Student: The target is an RNA-binding protein from Bacillota: MIRPGSIVRPTAGQDQDRYFVVQSVEGCWVQLSDGRKRKLEHPKRKKLCHIQETGAVLEAAVTTNKQLRKALNSLGFVRTR

The starting antibody Fv, with each chain numbered sequentially, is: VH: EVQLQQSGPELVKPGASVKISCKASGYTFTDHAMNWVKQSPEKSLEWIGEMNPGTGETTYNQNFKAKATLTVDQSSSTAYMQLKSLTSEDSAVYYCARMGIKIGFLRYLVMDVWGTGTTVTVSS VL: DIQMTQSPASLSASVGATVTITCRTSENVYNLLAWYQQRQGKSPQLLVYAASNLADGVPSRFSGSGSGTQYSLKINSLQSEDVARYYCQHLFIKPYTFGGGTQLEIK

A model of the two together, with the target as the first chain:
């Protein structure tokens, strides 16, 4: 189940193939942040059906955009195709 | 190197209890939950439960709530599983397994290191 | 509980062949799926996590794929050391159930 802390990738759009953390789940919608363009303070809203889980989960100790960027960088740049 | 060394084989009578140990080395014991798995003689695998030594939280498969008790001793980095009221259906190989691959601030959910296994034989 | 249907239950193939083992789940597990190899008399060992990530030290002839309710483990260029029993497991919601296993033999 996608939940707060889940690491996901959008399947389409400008953010395709980038990693984001789920901050919240509200019905069929999720709030996504990457600590860069989509900072923790201003997450992006996406439909649940337009994201894919990676099986990774962010540790609870991460609370800042810098920590989030560092965590996501450890995944490297991955293209799904 | 991460290792999970389990206690040796047990031959026990019906109705007895057994306590299996799983000694962890090569990592910080409280950073990973410990899981337990039963492998039947028919080779099927069943998840028994999870014990998180960092939080103290324990979760059981409902099928094992009346059978198994999961504990830890942080000072010795050892996880334990007690099985009670043993029957022939409890004869199996039991594994401990570490939960999660931790990379920086990320954790992937998976049993990445398995213990050596403990054979329990309940005599009829 | 999520049911895991693993197929085939057994298979036999020649060295050098490509084989595929399938794991079907009763509901979406969101790529939270692992594959394990258990050689005769040994503990299980992780092959694949999060559906498609190879564990450290696993030969590249192994690969995992799938999404939703259908996942596969593929072994290219089968080797004699690949004789083992293979299991899938979901890690989505507790209990973390396993597939029934697939026994791989060399003919």
């Amino acid at each position: 189940m996608i939940r707060p802390g889940s690491i996901v990738r959008p399947t389409a759009g400008q953010d395709q193939d980038r990693y984001f953390v789920v901050q919240s789940v509200e019905g069929c919608w999720v709030q996504l942040s990457d600590g860069r363009k989509r900072k923790l303070e201003h997450p992006k809203r996406k439909k649940l059906c337009h994201i894919q889980e990676t099986g990774a989960v962010l540790e609870a100790a991460v609370t800042t955009n810098k920590q989030l960027r560092k965590a996501l960088n450890s995944l490297g740049f991955v293209r799904t195709r | 190197e991460v290792q999970l060394q389990q206690s040796g084989p047990e031959l026990v009578k019906p109705g007895a209890s057994v306590k299996i140990s799983c000694k962890a080395s090569g990592y910080t014991f409280t950073d990973h939950a410990m899981n337990w798995v039963k492998q039947s003689p028919e080779k099927s695998l069943e998840w028994i439960g999870e014990m998180n030594p960092g939080t103290g939280e324990t979760t059981y498969n409902q099928n094992f709530k009346a059978k198994a008790t999961l504990t830890v001793d942080q000072s010795s980095s050892t996880a334990y599983m007690q099985l009670k009221s043993l029957t022939s259906e409890d004869s199996a190989v039991y594994y401990c397994a570490r939960m999660g691959i931790k990379i920086g601030f990320l954790r992937y959910l998976v049993m990445d290191v398995w213990g050596t296994g403990t054979t329990v034989t309940v005599s009829s | 509980d999520i049911q895991m249907t693993q197929s085939p239950a057994s298979l036999s193939a020649s060295v050098g062949a490509t084989v595929t083992i399938t794991c079907r789940t009763s509901e979406n597990v969101y790529n939270l799926l692992a594959w394990y190899q258990q050689r005769q008399g040994k503990s299980p060992q992780l092959l694949v996590y999060a559906a498609s990530n190879l564990a450290d030290g696993v030969p590249s002839r192994f690969s995992g794929s799938g999404s939703g309710t259908q996942y596969s483990l593929k072994i290219n260029s089968l080797q004699s050391e690949d004789v083992a029993r293979y299991y899938c497991q979901h890690l989505f919601i507790k209990p973390y159930t396993f597939g029934g296993g697939t026994q791989l033999e060399i003919k």

Tutor: Every structure and outcome here is a computed prediction, and none comes from an assay.

Student: What comes of HC leucine 106 to methionine, in CDR-H3, with LC asparagine 31 to arginine, in CDR-L1?

Tutor: That design is inferior by the score to the start, which stays the reference. Neither docks reliably, so contacts cannot tell us why.

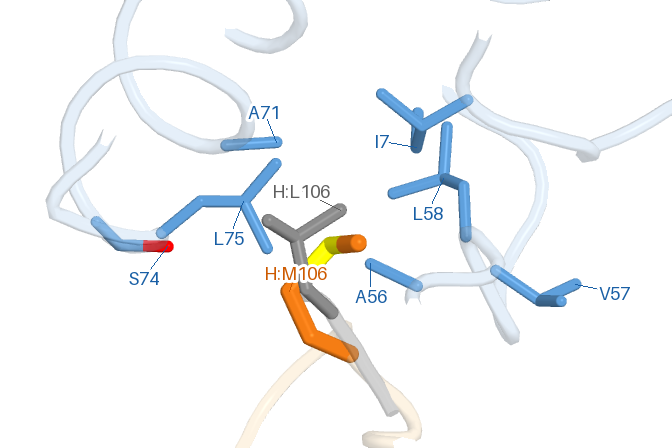
HC leucine 106 to methionine, with the old side chain gray, the new one orange and target residues, including Val57, Leu58 and Leu75, blue. Only one of the repeated predictions is pictured each time, with dashes for its possible hydrogen bonds; a bond that most other predictions lack is treated as absent in the text.

Student: And HC tyrosine 108 to asparagine, also in CDR-H3?

Tutor: Inferior as well. A small polar amide replaces an aromatic ring, but the placement remains too uncertain to interpret.

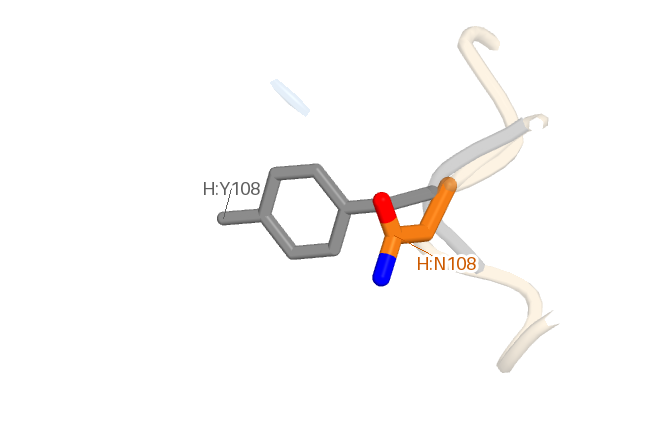
HC tyrosine 108 to asparagine, with the old binder laid onto the new pose and no target residue near enough to draw.

Student: How about HC phenylalanine 105 to isoleucine with LC tyrosine 30 to phenylalanine?

Tutor: By the score, this pair is inferior to the start. Both positions get hydrophobic residues, yet there is still no dependable binding mode to explain the result.

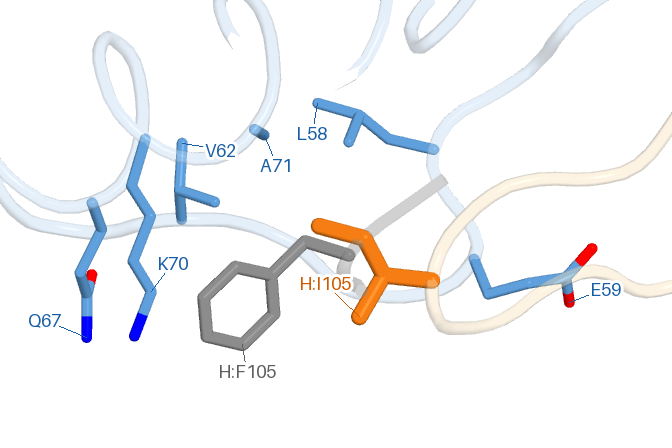
HC phenylalanine 105 to isoleucine, near target Leu58, Glu59 and Ala71.

Student: What about HC phenylalanine 105 to leucine with HC leucine 109 to tyrosine?

Tutor: This design is superior and becomes the reference. CDR-H3 now has a defined position. HC Leu105 rests against target Ala71 and makes a backbone hydrogen bond with target Glu59, while HC Tyr109 rests against target Val57 and bonds backbone to backbone with target Gly55. The loop seems to be pinned along this stretch, though neither edit can take the credit alone.

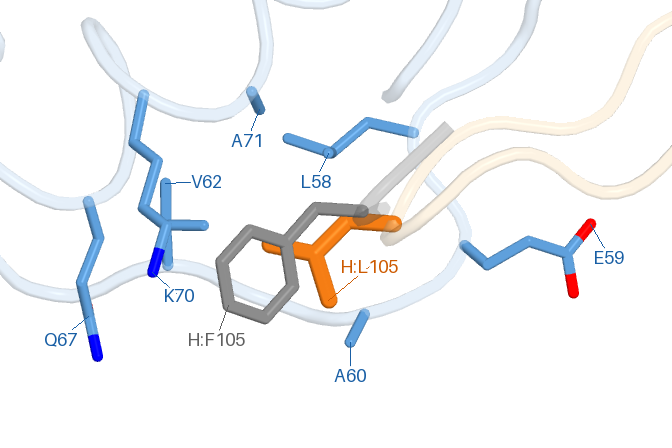
HC phenylalanine 105 to leucine, near target Leu58, Glu59, Ala60 and Ala71.

Student: What follows from LC tyrosine 30 to proline with LC leucine 91 to tyrosine, in CDR-L3?

Tutor: It is far superior by the score, so both edits carry forward. LC Tyr30 lay against target Glu53, whereas the proline meets target Tyr19 and Phe77, aromatic partners that suit its nonpolar ring. LC Leu91 had no lasting contact, but the tyrosine lies against target Gly55 and hydrogen bonds with it through the backbone.

The binder also shifts. HC Glu57, Arg107 and Tyr109 gain packing on target Met1, Val57 and Gly55, respectively, while HC Leu105, Leu106 and Tyr108 leave target Ala71, Ile7 and Gly55. The benefit may belong to the whole rearrangement.

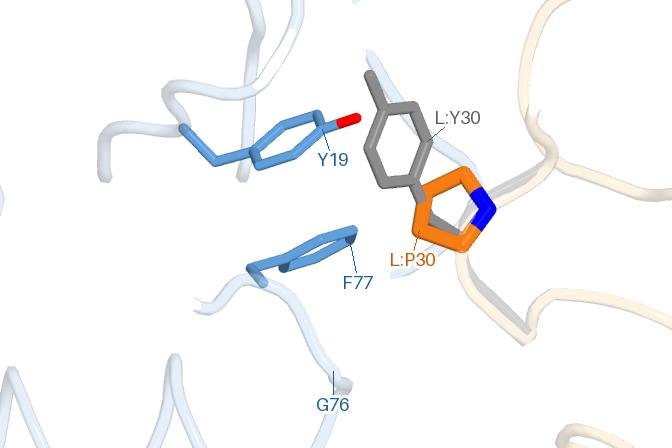
LC tyrosine 30 to proline, near target Tyr19, Gly76 and Phe77, with the old binder laid onto the new pose.

Student: And HC tyrosine 108 to tryptophan with LC tyrosine 96 to proline?

Tutor: Far inferior to the reference. The tryptophan touches target Leu75 just as the tyrosine did. The proline loses a faint contact with target Gly55, and HC Leu105 comes away from target Leu58. These changes look small for such a drop. Extra bulk or a distorted CDR-L3 could be responsible.

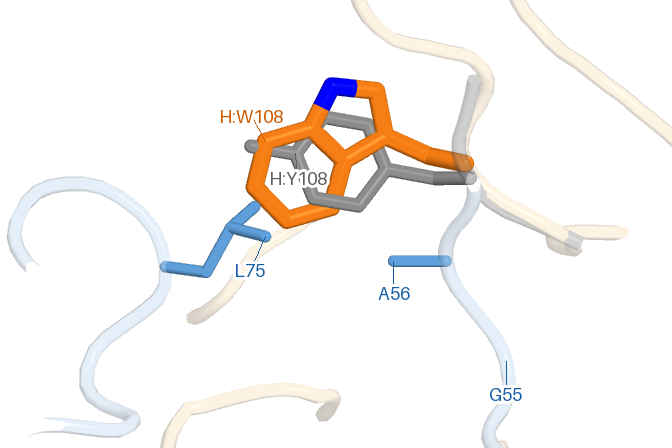
HC tyrosine 108 to tryptophan, near target Gly55, Ala56 and Leu75.

Student: How does HC leucine 105 to isoleucine fare with LC tyrosine 91 to alanine?

Tutor: The score rates it inferior. The isoleucine keeps the leucine's contacts and adds target Ala60. The alanine, however, only grazes target Gly55 and loses the backbone bond. HC Glu57 also leaves target Met1, and LC Glu27 loses its salt bridge to target Arg9. The contacts point toward the alanine, though the edits are not separated.

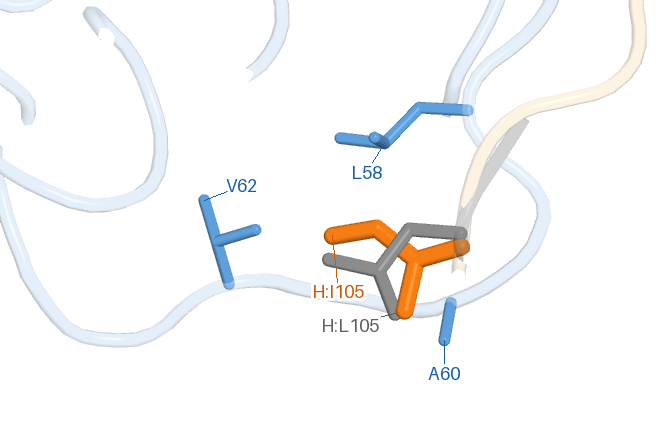
HC leucine 105 to isoleucine, near target Leu58, Ala60 and Val62.

Student: What of LC proline 30 to leucine with LC leucine 32 to tyrosine?

Tutor: That is far inferior. In the reference, LC Pro30 sits against target Tyr19 and Phe77, and LC Leu32 against target Gly55. With both enlarged, the binder no longer has a trustworthy placement. Perhaps CDR-L1 fits too closely for more bulk, or needs the proline's rigidity.

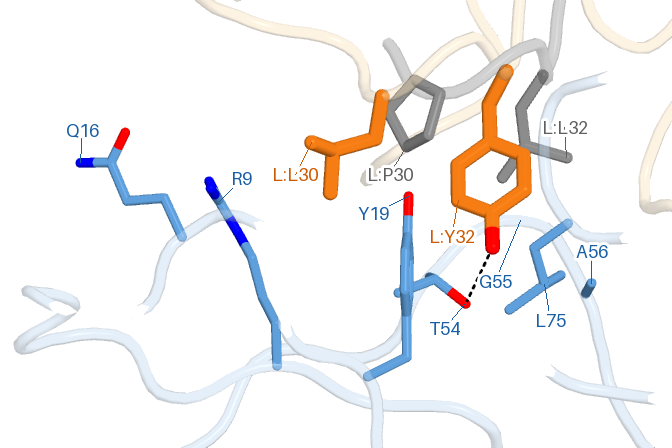
LC proline 30 to leucine and leucine 32 to tyrosine, near target Tyr19, Gly55 and Ala56.

Student: And LC tyrosine 91 to arginine by itself?

Tutor: By the score, it is far inferior. The backbone bond to target Gly55 survives, but the packing there is gone. Glycine has no side chain, so it exposes a flat patch of backbone that plausibly suits a ring better than a long, charged chain.

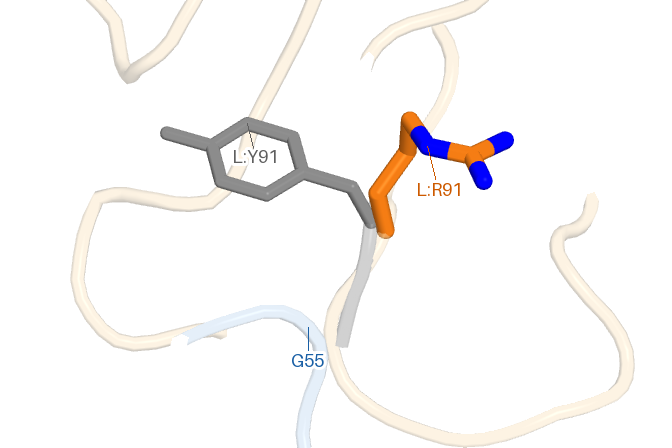
LC tyrosine 91 to arginine, beside target Gly55.

Student: What happens with HC glutamate 57 to leucine, in CDR-H2, and LC phenylalanine 92 to arginine?

Tutor: The result is inferior. HC Leu57 loses the glutamate's contact with target Met1. LC Phe92 lay against target Arg9, Tyr19 and Thr54 and made a backbone bond to Gly55, while the arginine merely brushes target Met1. Repulsion from target Arg9 may contribute.

The binder shifts too, with CDR-H3 regaining its earlier packing on target Ile7, Gly55 and Ala71. In exchange, HC Leu105 loses its backbone bond to target Glu59, and HC Arg107 and Tyr108 lose packing on target Val57 and Leu75.

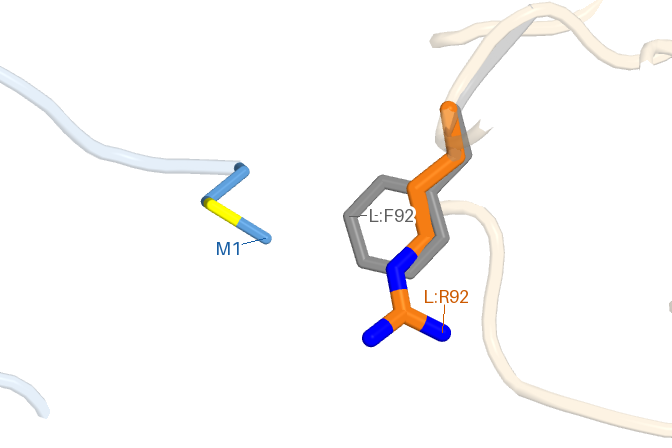
LC phenylalanine 92 to arginine, near target Met1, with the old binder laid onto the new pose.

Student: How about HC threonine 55 to valine?

Tutor: It is level with the reference, which stays. The threonine had no persistent contact, and the similarly shaped but nonpolar valine reaches target Met1. Touching the end of the target's chain apparently adds little.

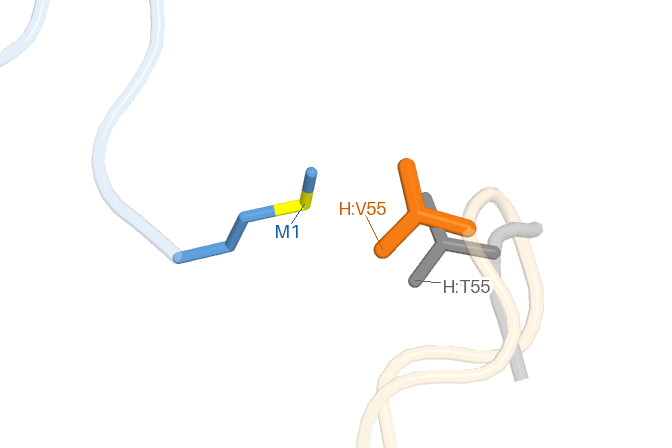
HC threonine 55 to valine, beside target Met1.

Student: And HC tyrosine 109 to methionine?

Tutor: Roughly equal by the score, so it is not kept. Methionine preserves the backbone bond and packing at target Gly55 but gives up target Val57. LC Leu32 gains target Ala56, while HC Leu105 and Arg107 lose packing on target Leu58 and Val57. A ring seems dispensable here.

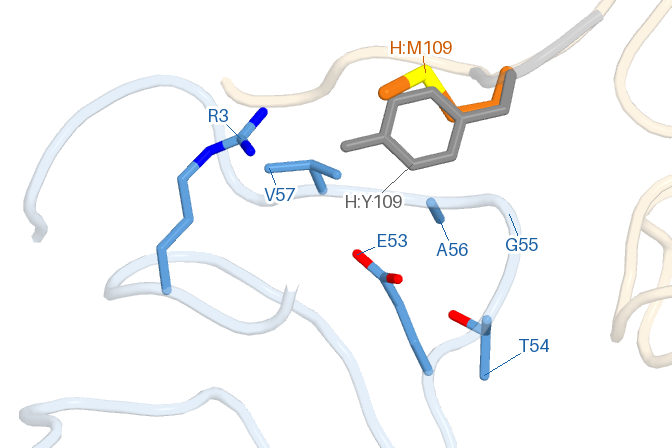
HC tyrosine 109 to methionine, near target Gly55, Ala56 and Val57.

Student: What about HC leucine 105 to serine with LC tyrosine 91 to histidine?

Tutor: This one is on a par with the reference and is not kept. Serine loses packing on target Leu58, and histidine on target Gly55, but both backbone bonds hold. HC Lys102 gains a salt bridge to target Glu59, which may compensate. Since histidine also gives up the packing, the arginine's cost at LC 91 probably involves its charge or shape.

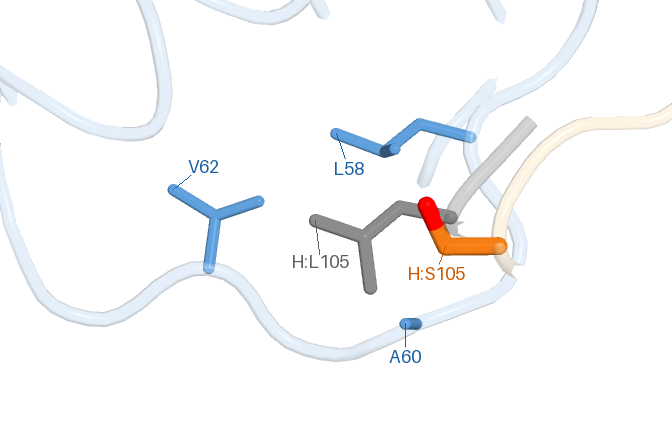
HC leucine 105 to serine, near target Leu58, Ala60 and Val62.

Student: And HC arginine 107 to asparagine with HC tyrosine 109 to arginine?

Tutor: The design is inferior by the score. HC Asn107 keeps the packing and the backbone bond to target Val57, but the salt bridge to target Glu59 becomes a neutral hydrogen bond. HC Arg109 keeps the tyrosine's contacts and adds a salt bridge to target Glu53. HC Leu105 and Leu106 both leave target Leu58, while HC Leu105 gains target Ala60 and LC Leu32 gains target Ala56. The new charge pair apparently cannot offset the losses.

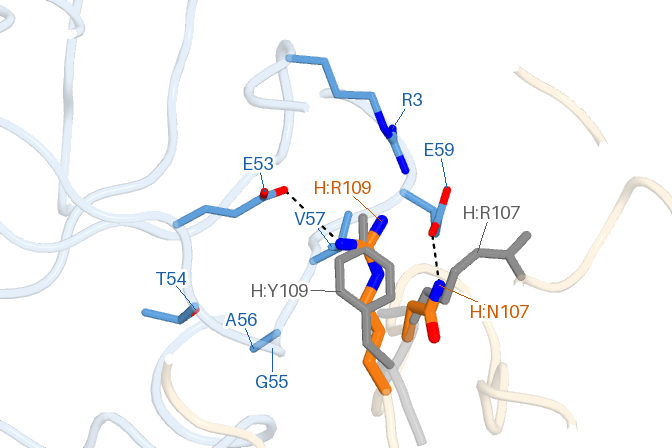
HC arginine 107 to asparagine and tyrosine 109 to arginine, near target Glu53, Val57 and Glu59.

Student: What comes of HC tyrosine 108 to leucine?

Tutor: It is far superior and becomes the reference. The tyrosine leaned on target Leu75, whereas the leucine settles against target Ala56, and LC Pro30 gains target Gly76. A compact hydrophobic side chain may let both chains seat more snugly. That fits the inferior designs with polar asparagine and bulky tryptophan, although the first had no reliable placement and the second carried another edit.

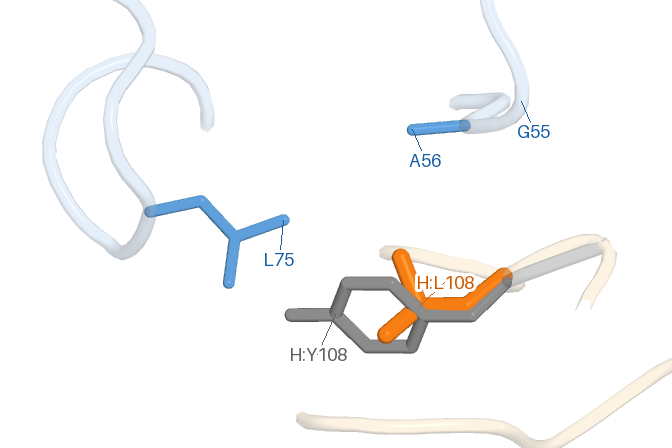
HC tyrosine 108 to leucine, near target Gly55, Ala56 and Leu75.

Student: Which design is best overall?

Tutor: That last one, which is far superior to the start and has a confidently predicted interface. It carries the edits to HC Leu105, Leu108 and Tyr109 and to LC Pro30 and Tyr91: VH: EVQLQQSGPELVKPGASVKISCKASGYTFTDHAMNWVKQSPEKSLEWIGEMNPGTGETTYNQNFKAKATLTVDQSSSTAYMQLKSLTSEDSAVYYCARMGIKIGLLRLYVMDVWGTGTTVTVSS VL: DIQMTQSPASLSASVGATVTITCRTSENVPNLLAWYQQRQGKSPQLLVYAASNLADGVPSRFSGSGSGTQYSLKINSLQSEDVARYYCQHYFIKPYTFGGGTQLEIK

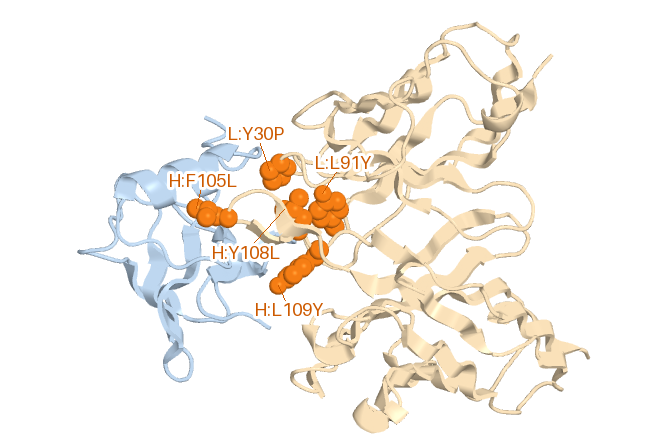
The final complex, with the target pale blue, the binder pale orange and side chains that differ from the start as orange spheres.

Student: So what does this target want from a binder?

Tutor: The predictions favor backbone pairing along target Gly55 to Glu59. HC Leu105 bonds to Glu59, HC Arg107 to Val57, and HC Tyr109, LC Tyr91 and LC Phe92 to Gly55. The side chains at HC 105 and 109 appear to have some latitude.

Around that pairing, they favor leucine at HC 108 against target Ala56 and at HC 106 against target Leu58 and Leu75. Proline at LC 30 and leucine at LC 32 meet target Phe77, and rings suit LC 91 and 92. HC Lys102 and Arg107 supply positive charge for target Glu59, and LC Glu27 negative charge for target Arg9.

The clearest things to avoid are arginine at LC 91 and tyrosine in place of leucine at HC 108. With less certainty, since those edits came in pairs, the predictions also disfavor a bulkier CDR-L1, alanine at LC 91, arginine at LC 92, proline at LC 96 and removing the charge at HC 107.